Scientist: Which surface of the target, Excise, does this antibody Fv cover?

The target sequence is: MRKAVAQSATPADSPVNEAIRVGLARRRATQGALATHLQLSQPAIHRRMTGKVAWRISELVDVAAFLGLQVSELVADEMASR

The starting heavy and light chains are: VH: EVQLVESGGGLVQPGGSLRLSCAASGFTISDYEMHWVRQAPGKGLEWVAGIYLGNGAIYYADSVKGRFTISADTSKNTAYLQMNSLRAEDTAVYYCARELEPGSSILGYWGQGTLVTVSS VL: DIQMTQSPSSLSASVGDRVTITCRASQDIEDDLAWYQQKPGKAPKLLISWANRLQSGVPSRFSGSGSGTDFTLTISSLQPEDFATYYCQQYLKRPFTFGQGTKVEIK

This is the structural model for those sequences.
């Protein structure tokens, strides 16, 4: 039996979070290094990466800077999936 | 069984230096965030610095940046706070604290504190 | 920096009274709020984490509530051992910051 409909992604699987994971992997950086850059505590970064709390735009600006990307590159897939 | 024992406090003149130690037992210091929190006489609590040896992260309050250095020695299971260019407003009891659980950032365990007095 | 403001700064109460202490954050701190009790000459003791999670060994007369910017510590029936200073503290963002404290005194 297939998983319950492929269009139903968990919050942790959001396009933004996937782009962040890819960006971290490409830089060989950890979520901890990202948390340090953002001045966020470990629980706060964890809630964002697991989808329990949505990223704020101001936070995504800092994430993009950390990853060497533009904010538009982090959110492009979310826009396209509409 | 978790214990934190601070030492190294004392009287020092303005502009002087002092190194505080926090001897840990009952856990491995590299597994947890370690923090320093201070309290001026008759005043409230102020977070000063934090370190997590697991990823090398280090954080400071603005009031101490450039003057204080947090570090740790895993072979001695001890955290340190090197305080340079001390000022009268640095007078406080300095507490060492460990996070409650790995990754929690909650100050769950506290030492007894060590008094630092900066006075001419 | 996230500023934490406690109210009141002090209060006098009798054994058996219901005591309420409030804490306001200058910006949304989600649920990343802890409450500490401190007695003279002693280190702070963690009472509550995550705004409302009671630490093991803390009496059930203590409770916490709130989310976002407005938080409350309640002692449902004050006991002689509860006369102390109470601090709230946010741990969402560094620098971690404390309220200025609330001293609870015997009337």
């Amino acid at each position: 039996m297939r998983k319950a409909v492929a269009q139903s992604a968990t919050p942790a699987d959001s396009p933004v979070n996937e782009a962040i994971r890819v960006g971290l992997a490409r830089r060989r950086a950890t979520q901890g290094a990202l948390a340090t850059h953002l001045q966020l505590s470990q629980p706060a970064i964890h809630r964002r990466m697991t989808g329990k709390v949505a990223w704020r735009i101001s936070e995504l600006v800092d994430v993009a800077a950390f990853l060497g990307l533009q904010v538009s590159e982090l959110v492009a897939d979310e826009m396209a999936s509409r | 069984e978790v214990q934190l024992v601070e030492s190294g406090g004392g009287l020092v003149q303005p502009g002087g230096s002092l190194r505080l130690s926090c001897a840990a037992s009952g856990f491995t210091i590299s597994d947890y965030e370690m923090h320093w929190v201070r309290q001026a006489p008759g005043k409230g609590l102020e977070w000063v610095a934090g370190i997590y040896l697991g990823n090398g992260a280090i954080y400071y309050a603005d009031s101490v940046k450039g003057r204080f250095t947090i570090s740790a020695d895993t072979s001695k299971n001890t955290a340190y706070l090197q305080m340079n260019s001390l000022r009268a407003e640095d007078t406080a009891v300095y507490y060492c604290a460990r996070e409650l659980e790995p990754g929690s950032s909650i100050l769950g365990y506290w030492g007894q504190g060590t008094l630092v007095t900066v006075s001419s | 920096d996230i500023q934490m403001t406690q109210s009141p700064s002090s209060l006098s109460a009798s054994v058996g009274d219901r005591v309420t202490i409030t804490c306001r954050a200058s910006q949304d701190i989600e649920d990343d709020l802890a409450w500490y009790q401190q007695k003279p000459g002693k280190a702070p003791k963690l009472l509550i984490s995550w705004a409302n999670r009671l630490q093991s060994g803390v009496p059930s007369r203590f409770s916490g509530s709130g989310s976002g910017t407005d938080f409350t510590l309640t002692i449902s029936s004050l006991q002689p051992e509860d006369f102390a200073t109470y601090y709230c503290q946010q741990y969402l963002k560094r620098p971690f910051t404390f309220g200025q404290g609330t001293k609870v005194e015997i009337k």

Colleague: It covers a loop, target Q39 to S41, the helices on either side, and a basic patch formed by target R47, R48 and R56. Numbering is sequential along each chain, not by an antibody scheme. Nothing here is measured: the structures and all effects on binding are a model's predictions.

Scientist: Each candidate is compared with the parent sequence, the best design so far. What does heavy N55H, in CDR-H2, do?

Colleague: It is predicted to be tolerated, with no gain, so N55 stays. The asparagine only grazes target G32, and the histidine only grazes target T30. Trading one marginal contact for another seems to matter little.

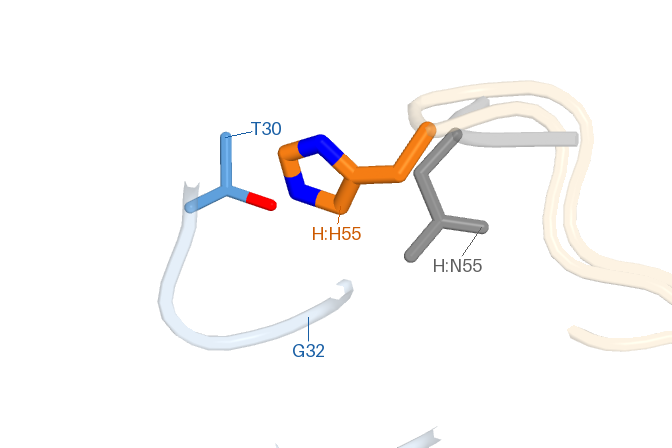
Heavy N55H near target T30 and G32, with the old side chain gray, the new one orange and target residues blue. Dashes in these pictures mark polar contacts in a single prediction; the discussion ignores those that don't recur across predictions.

Scientist: And heavy S105N, in CDR-H3?

Colleague: That is expected to hurt badly. The serine sits lightly against target S41, Q42 and P43, whereas the asparagine candidate cannot be placed reliably on the target. There may be too little room for a larger side chain.

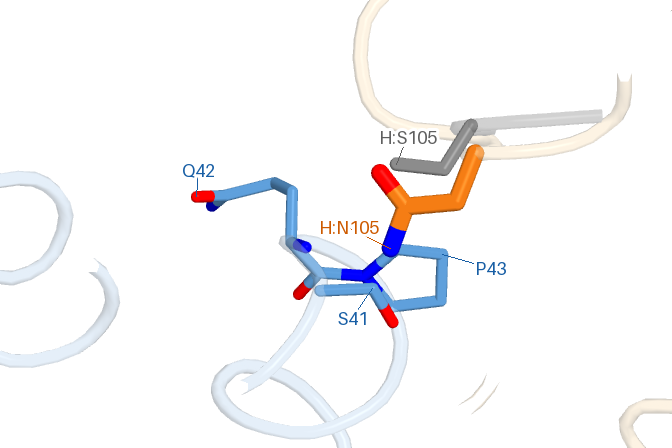
Heavy S105N laid onto the parent's pose, beside target S41, Q42 and P43.

Scientist: What about light D32E, in CDR-L1?

Colleague: This candidate is predicted to bind far more weakly. The aspartate forms a salt bridge with target R47, and with glutamate no dependable complex emerges. The charge is unchanged, so the extra methylene probably puts the carboxylate out of position.

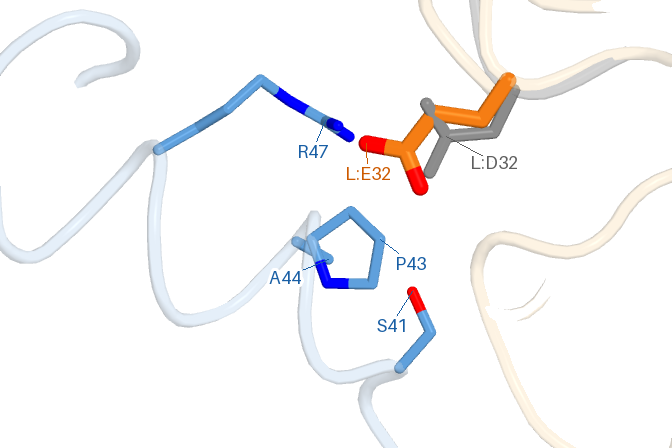
Light D32E laid onto the parent's pose, with target S41, P43, A44 and R47.

Scientist: How does light K93R, in CDR-L3, fare?

Colleague: It is expected to help, and it enters the parent sequence. Lysine rests against target L40. Arginine keeps that contact, hydrogen-bonds to the backbone of target L38, and lies against target E59, forming a salt bridge. Its guanidinium group can serve several partners at once, which apparently outweighs the nearby positive charges of target R48 and R56.

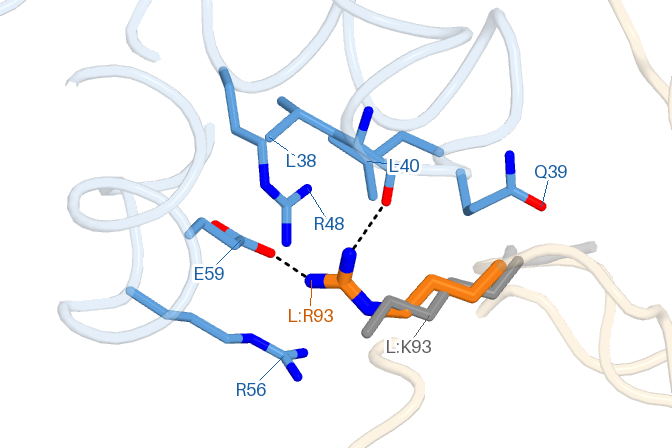
Light K93R among target L38, L40, R48, R56 and E59.

Scientist: Suppose heavy Y59F is combined with light D28N/D32E?

Colleague: The combination is predicted to be very damaging. In the parent, heavy Y59 in CDR-H2 touches and hydrogen-bonds to target T36, the backbone of light D28 in CDR-L1 bonds to target R56, and light D32 pairs with target R47. The candidate has no trustworthy bound structure. D32E alone could account for that, so the other two mutations cannot be judged.

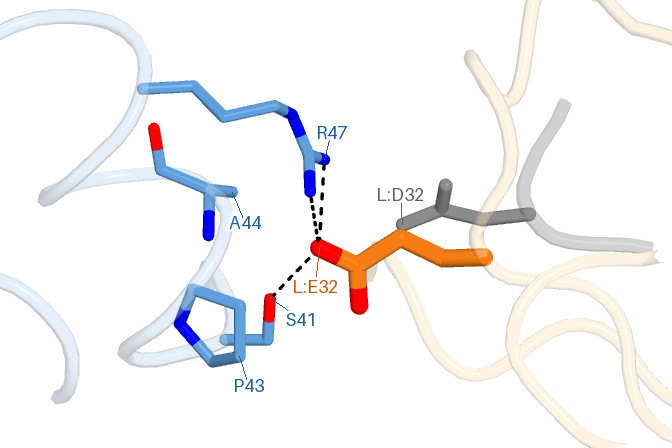
Light D32E with target S41, P43, A44 and R47.

Scientist: What happens with heavy I58T, in CDR-H2?

Colleague: Weaker binding is predicted. Neither residue makes a lasting target contact, but the binder shifts and neighbouring heavy Y59 loses its hydrogen bond to target T36. The cost therefore looks indirect.

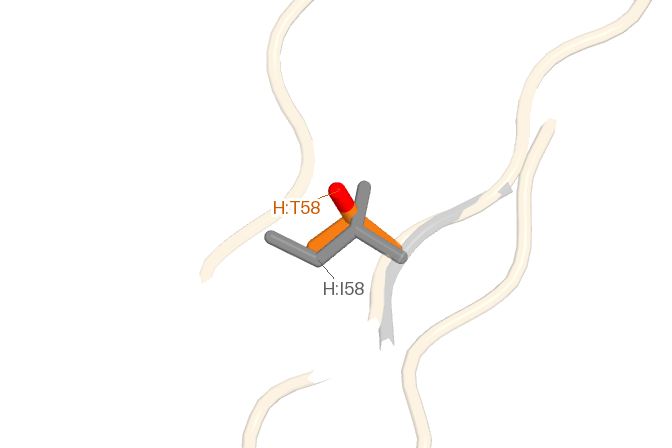
Heavy I58T, with the old binder laid onto the new pose.

Scientist: And heavy E33Y with light D32N/Y91V?

Colleague: Together they are expected to hurt severely. Heavy E33 in CDR-H1 brushes target Q42, light D32 pairs with target R47, and the backbone of light Y91 in CDR-L3 bonds to target S41. With the mutations, the binder's placement is uncertain. Neutralizing D32 is a plausible cause, but this candidate does not separate the three.

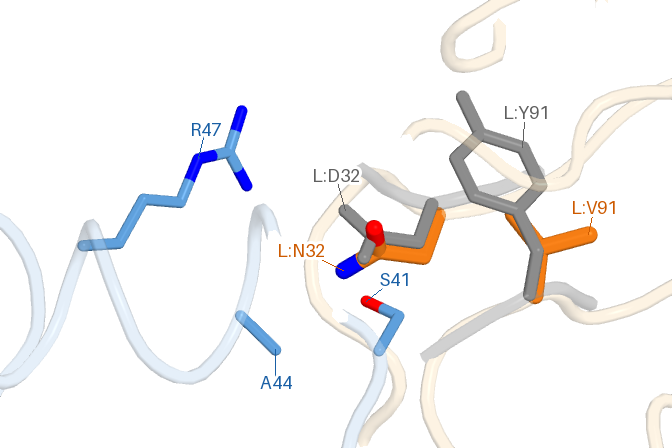
Light D32N/Y91V with target S41, A44 and R47.

Scientist: What about heavy I58T with light R53K/R93Y?

Colleague: This candidate is predicted to bind more tightly, and all three mutations join the parent sequence. Heavy 58 and light 53, in CDR-L2, have no consistent target contact before or after. Light Y93 still lies against target L40 and E59, with a hydrogen bond to E59 replacing the salt bridge. It gives up the bond to target L38 but removes a positive charge near target R48 and R56. That may ease repulsion, though no single mutation can take the credit.

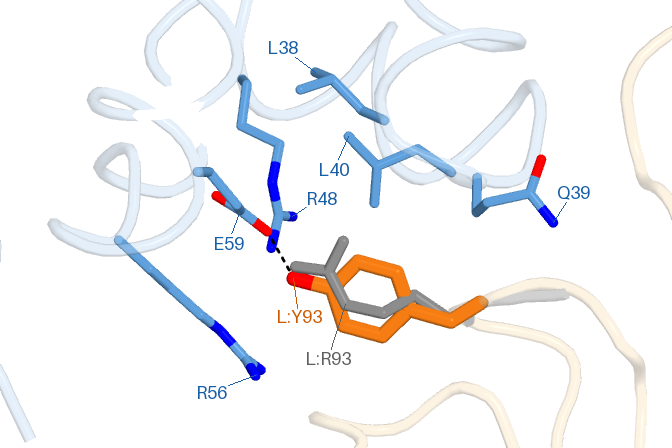
Light R93Y among target L38, L40, R48, R56 and E59.

Scientist: What does light Y91V do by itself?

Colleague: It is predicted to be highly damaging, leaving no convincing bound arrangement. Tyrosine bonds to target S41 through its backbone, which valine also has, so that contact doesn't explain the result. Perhaps the ring supports the shape of CDR-L3, or the beta-branched valine distorts it.

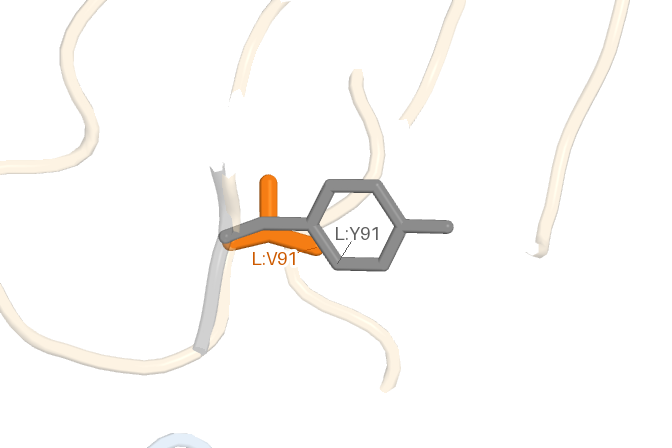
Close-up of light Y91V.

Scientist: And heavy G54N, in CDR-H2?

Colleague: That mutation is predicted to be advantageous and is carried forward. Neither residue holds a contact with the target, but nearby heavy Y52 now settles against target Q42. Replacing a flexible glycine may favor a loop shape that presents this ring.

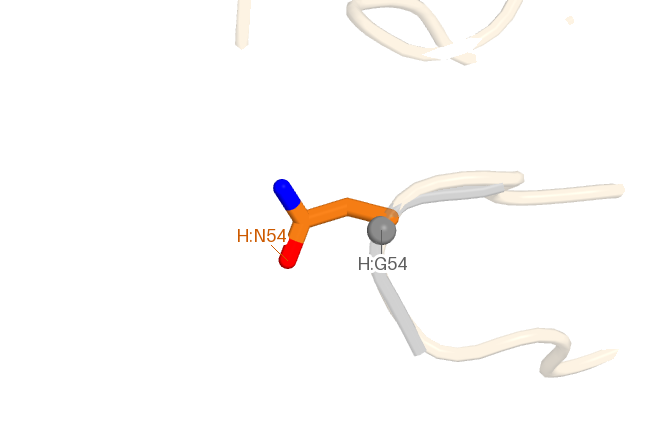
Close-up of heavy G54N.

Scientist: How about light R94S, in CDR-L3?

Colleague: Binding is expected to stay about the same, and the parent keeps arginine. Both residues lie against target Q39 and bond to it backbone to backbone. Serine loses a hydrogen bond to the backbone of target L40 but adds one with Q39, while heavy N55 comes against target G32. The main chain seems to do much of the work here.

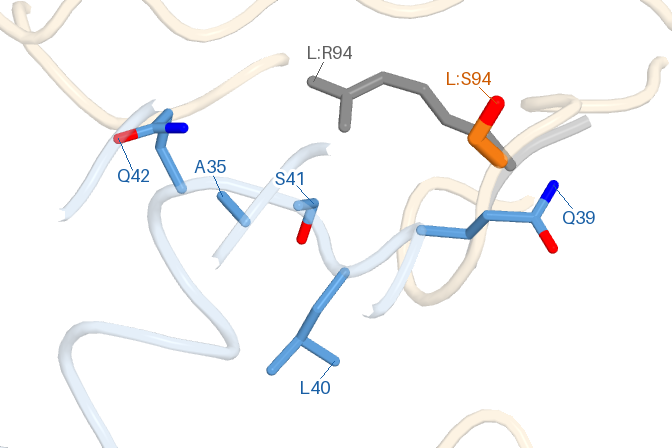
Light R94S with target A35, Q39, L40, S41 and Q42.

Scientist: What follows from light E30G, in CDR-L1?

Colleague: Much weaker binding is predicted. The glutamate forms salt bridges with target R47, R48 and R56, and the glycine candidate finds no well-defined position. Removing the carboxylate probably deprives the basic patch of a key partner.

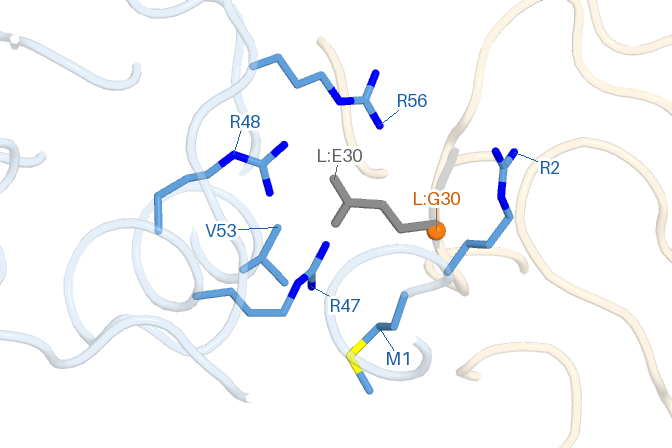
Light E30G laid onto the parent's pose, with target R47, R48, V53 and R56.

Scientist: And heavy S105I?

Colleague: It is expected to hurt a great deal. In this parent, serine rests on target P43, while isoleucine meets target S41 instead. Light L92 gains contact with target L40 but loses a hydrogen bond to S41, and heavy Y52 leaves target Q42. Since both polar asparagine and nonpolar isoleucine fare poorly, size is the likelier problem.

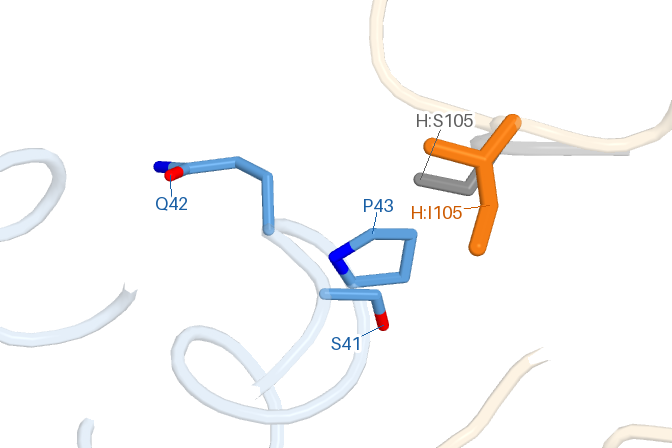
Heavy S105I beside target S41, Q42 and P43.

Scientist: What if light Y93K restores the starting lysine?

Colleague: It is predicted to be tolerated, with little change, so tyrosine stays. Lysine keeps the contact with target L40 and loses those with target E59. In this background the E59 contacts appear dispensable, which cautions against crediting tyrosine for the earlier combined gain.

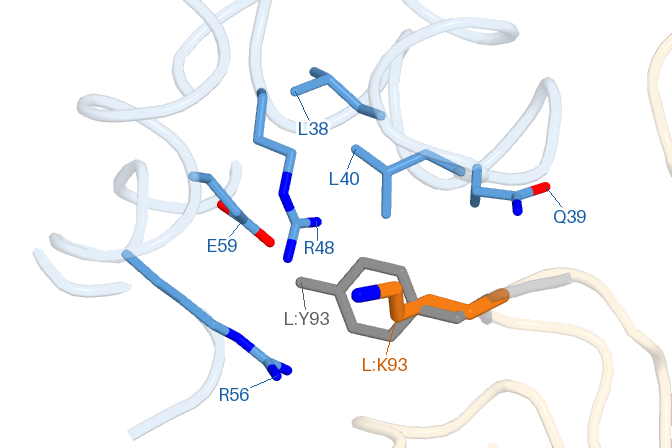
Light Y93K among target L38, L40, R48, R56 and E59.

Scientist: And light L92Q, in CDR-L3?

Colleague: This candidate is predicted to bind more weakly. Glutamine preserves leucine's backbone bonds to target S41 and adds a hydrogen bond to target R56. Light Y93 also bonds to R56, and light E30 touches target V53. These added contacts don't explain the decline.

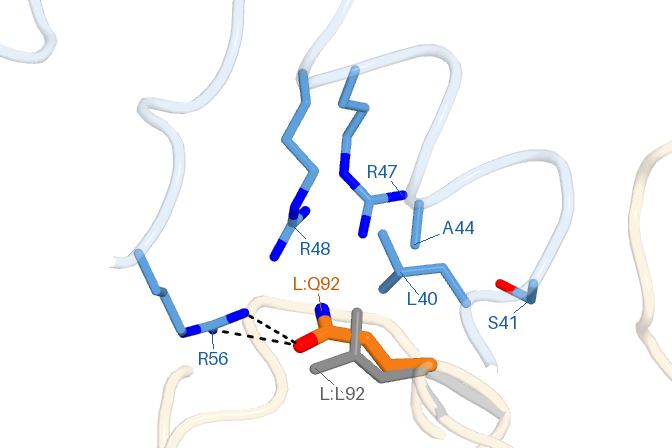
Light L92Q with target L40, S41, A44, R47, R48 and R56.

Scientist: Which design comes out best overall?

Colleague: The one carrying heavy G54N/I58T and light R53K/K93Y relative to the start. It is predicted to bind far more tightly than the starting design, with moderate confidence in its modelled interface.

Its sequence is: VH: EVQLVESGGGLVQPGGSLRLSCAASGFTISDYEMHWVRQAPGKGLEWVAGIYLNNGATYYADSVKGRFTISADTSKNTAYLQMNSLRAEDTAVYYCARELEPGSSILGYWGQGTLVTVSS VL: DIQMTQSPSSLSASVGDRVTITCRASQDIEDDLAWYQQKPGKAPKLLISWANKLQSGVPSRFSGSGSGTDFTLTISSLQPEDFATYYCQQYLYRPFTFGQGTKVEIK

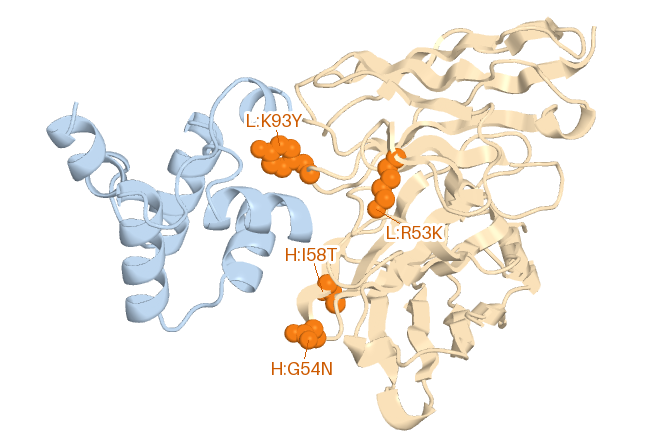
The whole final complex, with the target pale blue, the binder pale orange and side chains that differ from the start as orange spheres.

Scientist: So what does this target want from a binder?

Colleague: The predictions favor acidic side chains facing its arginines: glutamate at light 30 for target R47, R48 and R56, and the shorter aspartate at light 32 for R47. They favor the backbone of light 91, 92 and 94 bonded along the target's Q39 to S41 loop, with tyrosine at 91 and leucine at 92. Light 93 accepts different long or aromatic side chains against target L40, and light 94 accepts arginine or serine.

Aromatic rings surround these bonds in the modelled complex: heavy Y52 on target Q42, heavy Y59 on target T36, light W50 on target P43 and light F96 on target S41, though none is mutated alone. The predictions also prefer asparagine to glycine at heavy 54, and a small serine at heavy 105. They argue against enlarging that serine, removing the acid at light 30, lengthening the one at light 32, putting valine at light 91, or assuming that extra hydrogen bonds make a better design.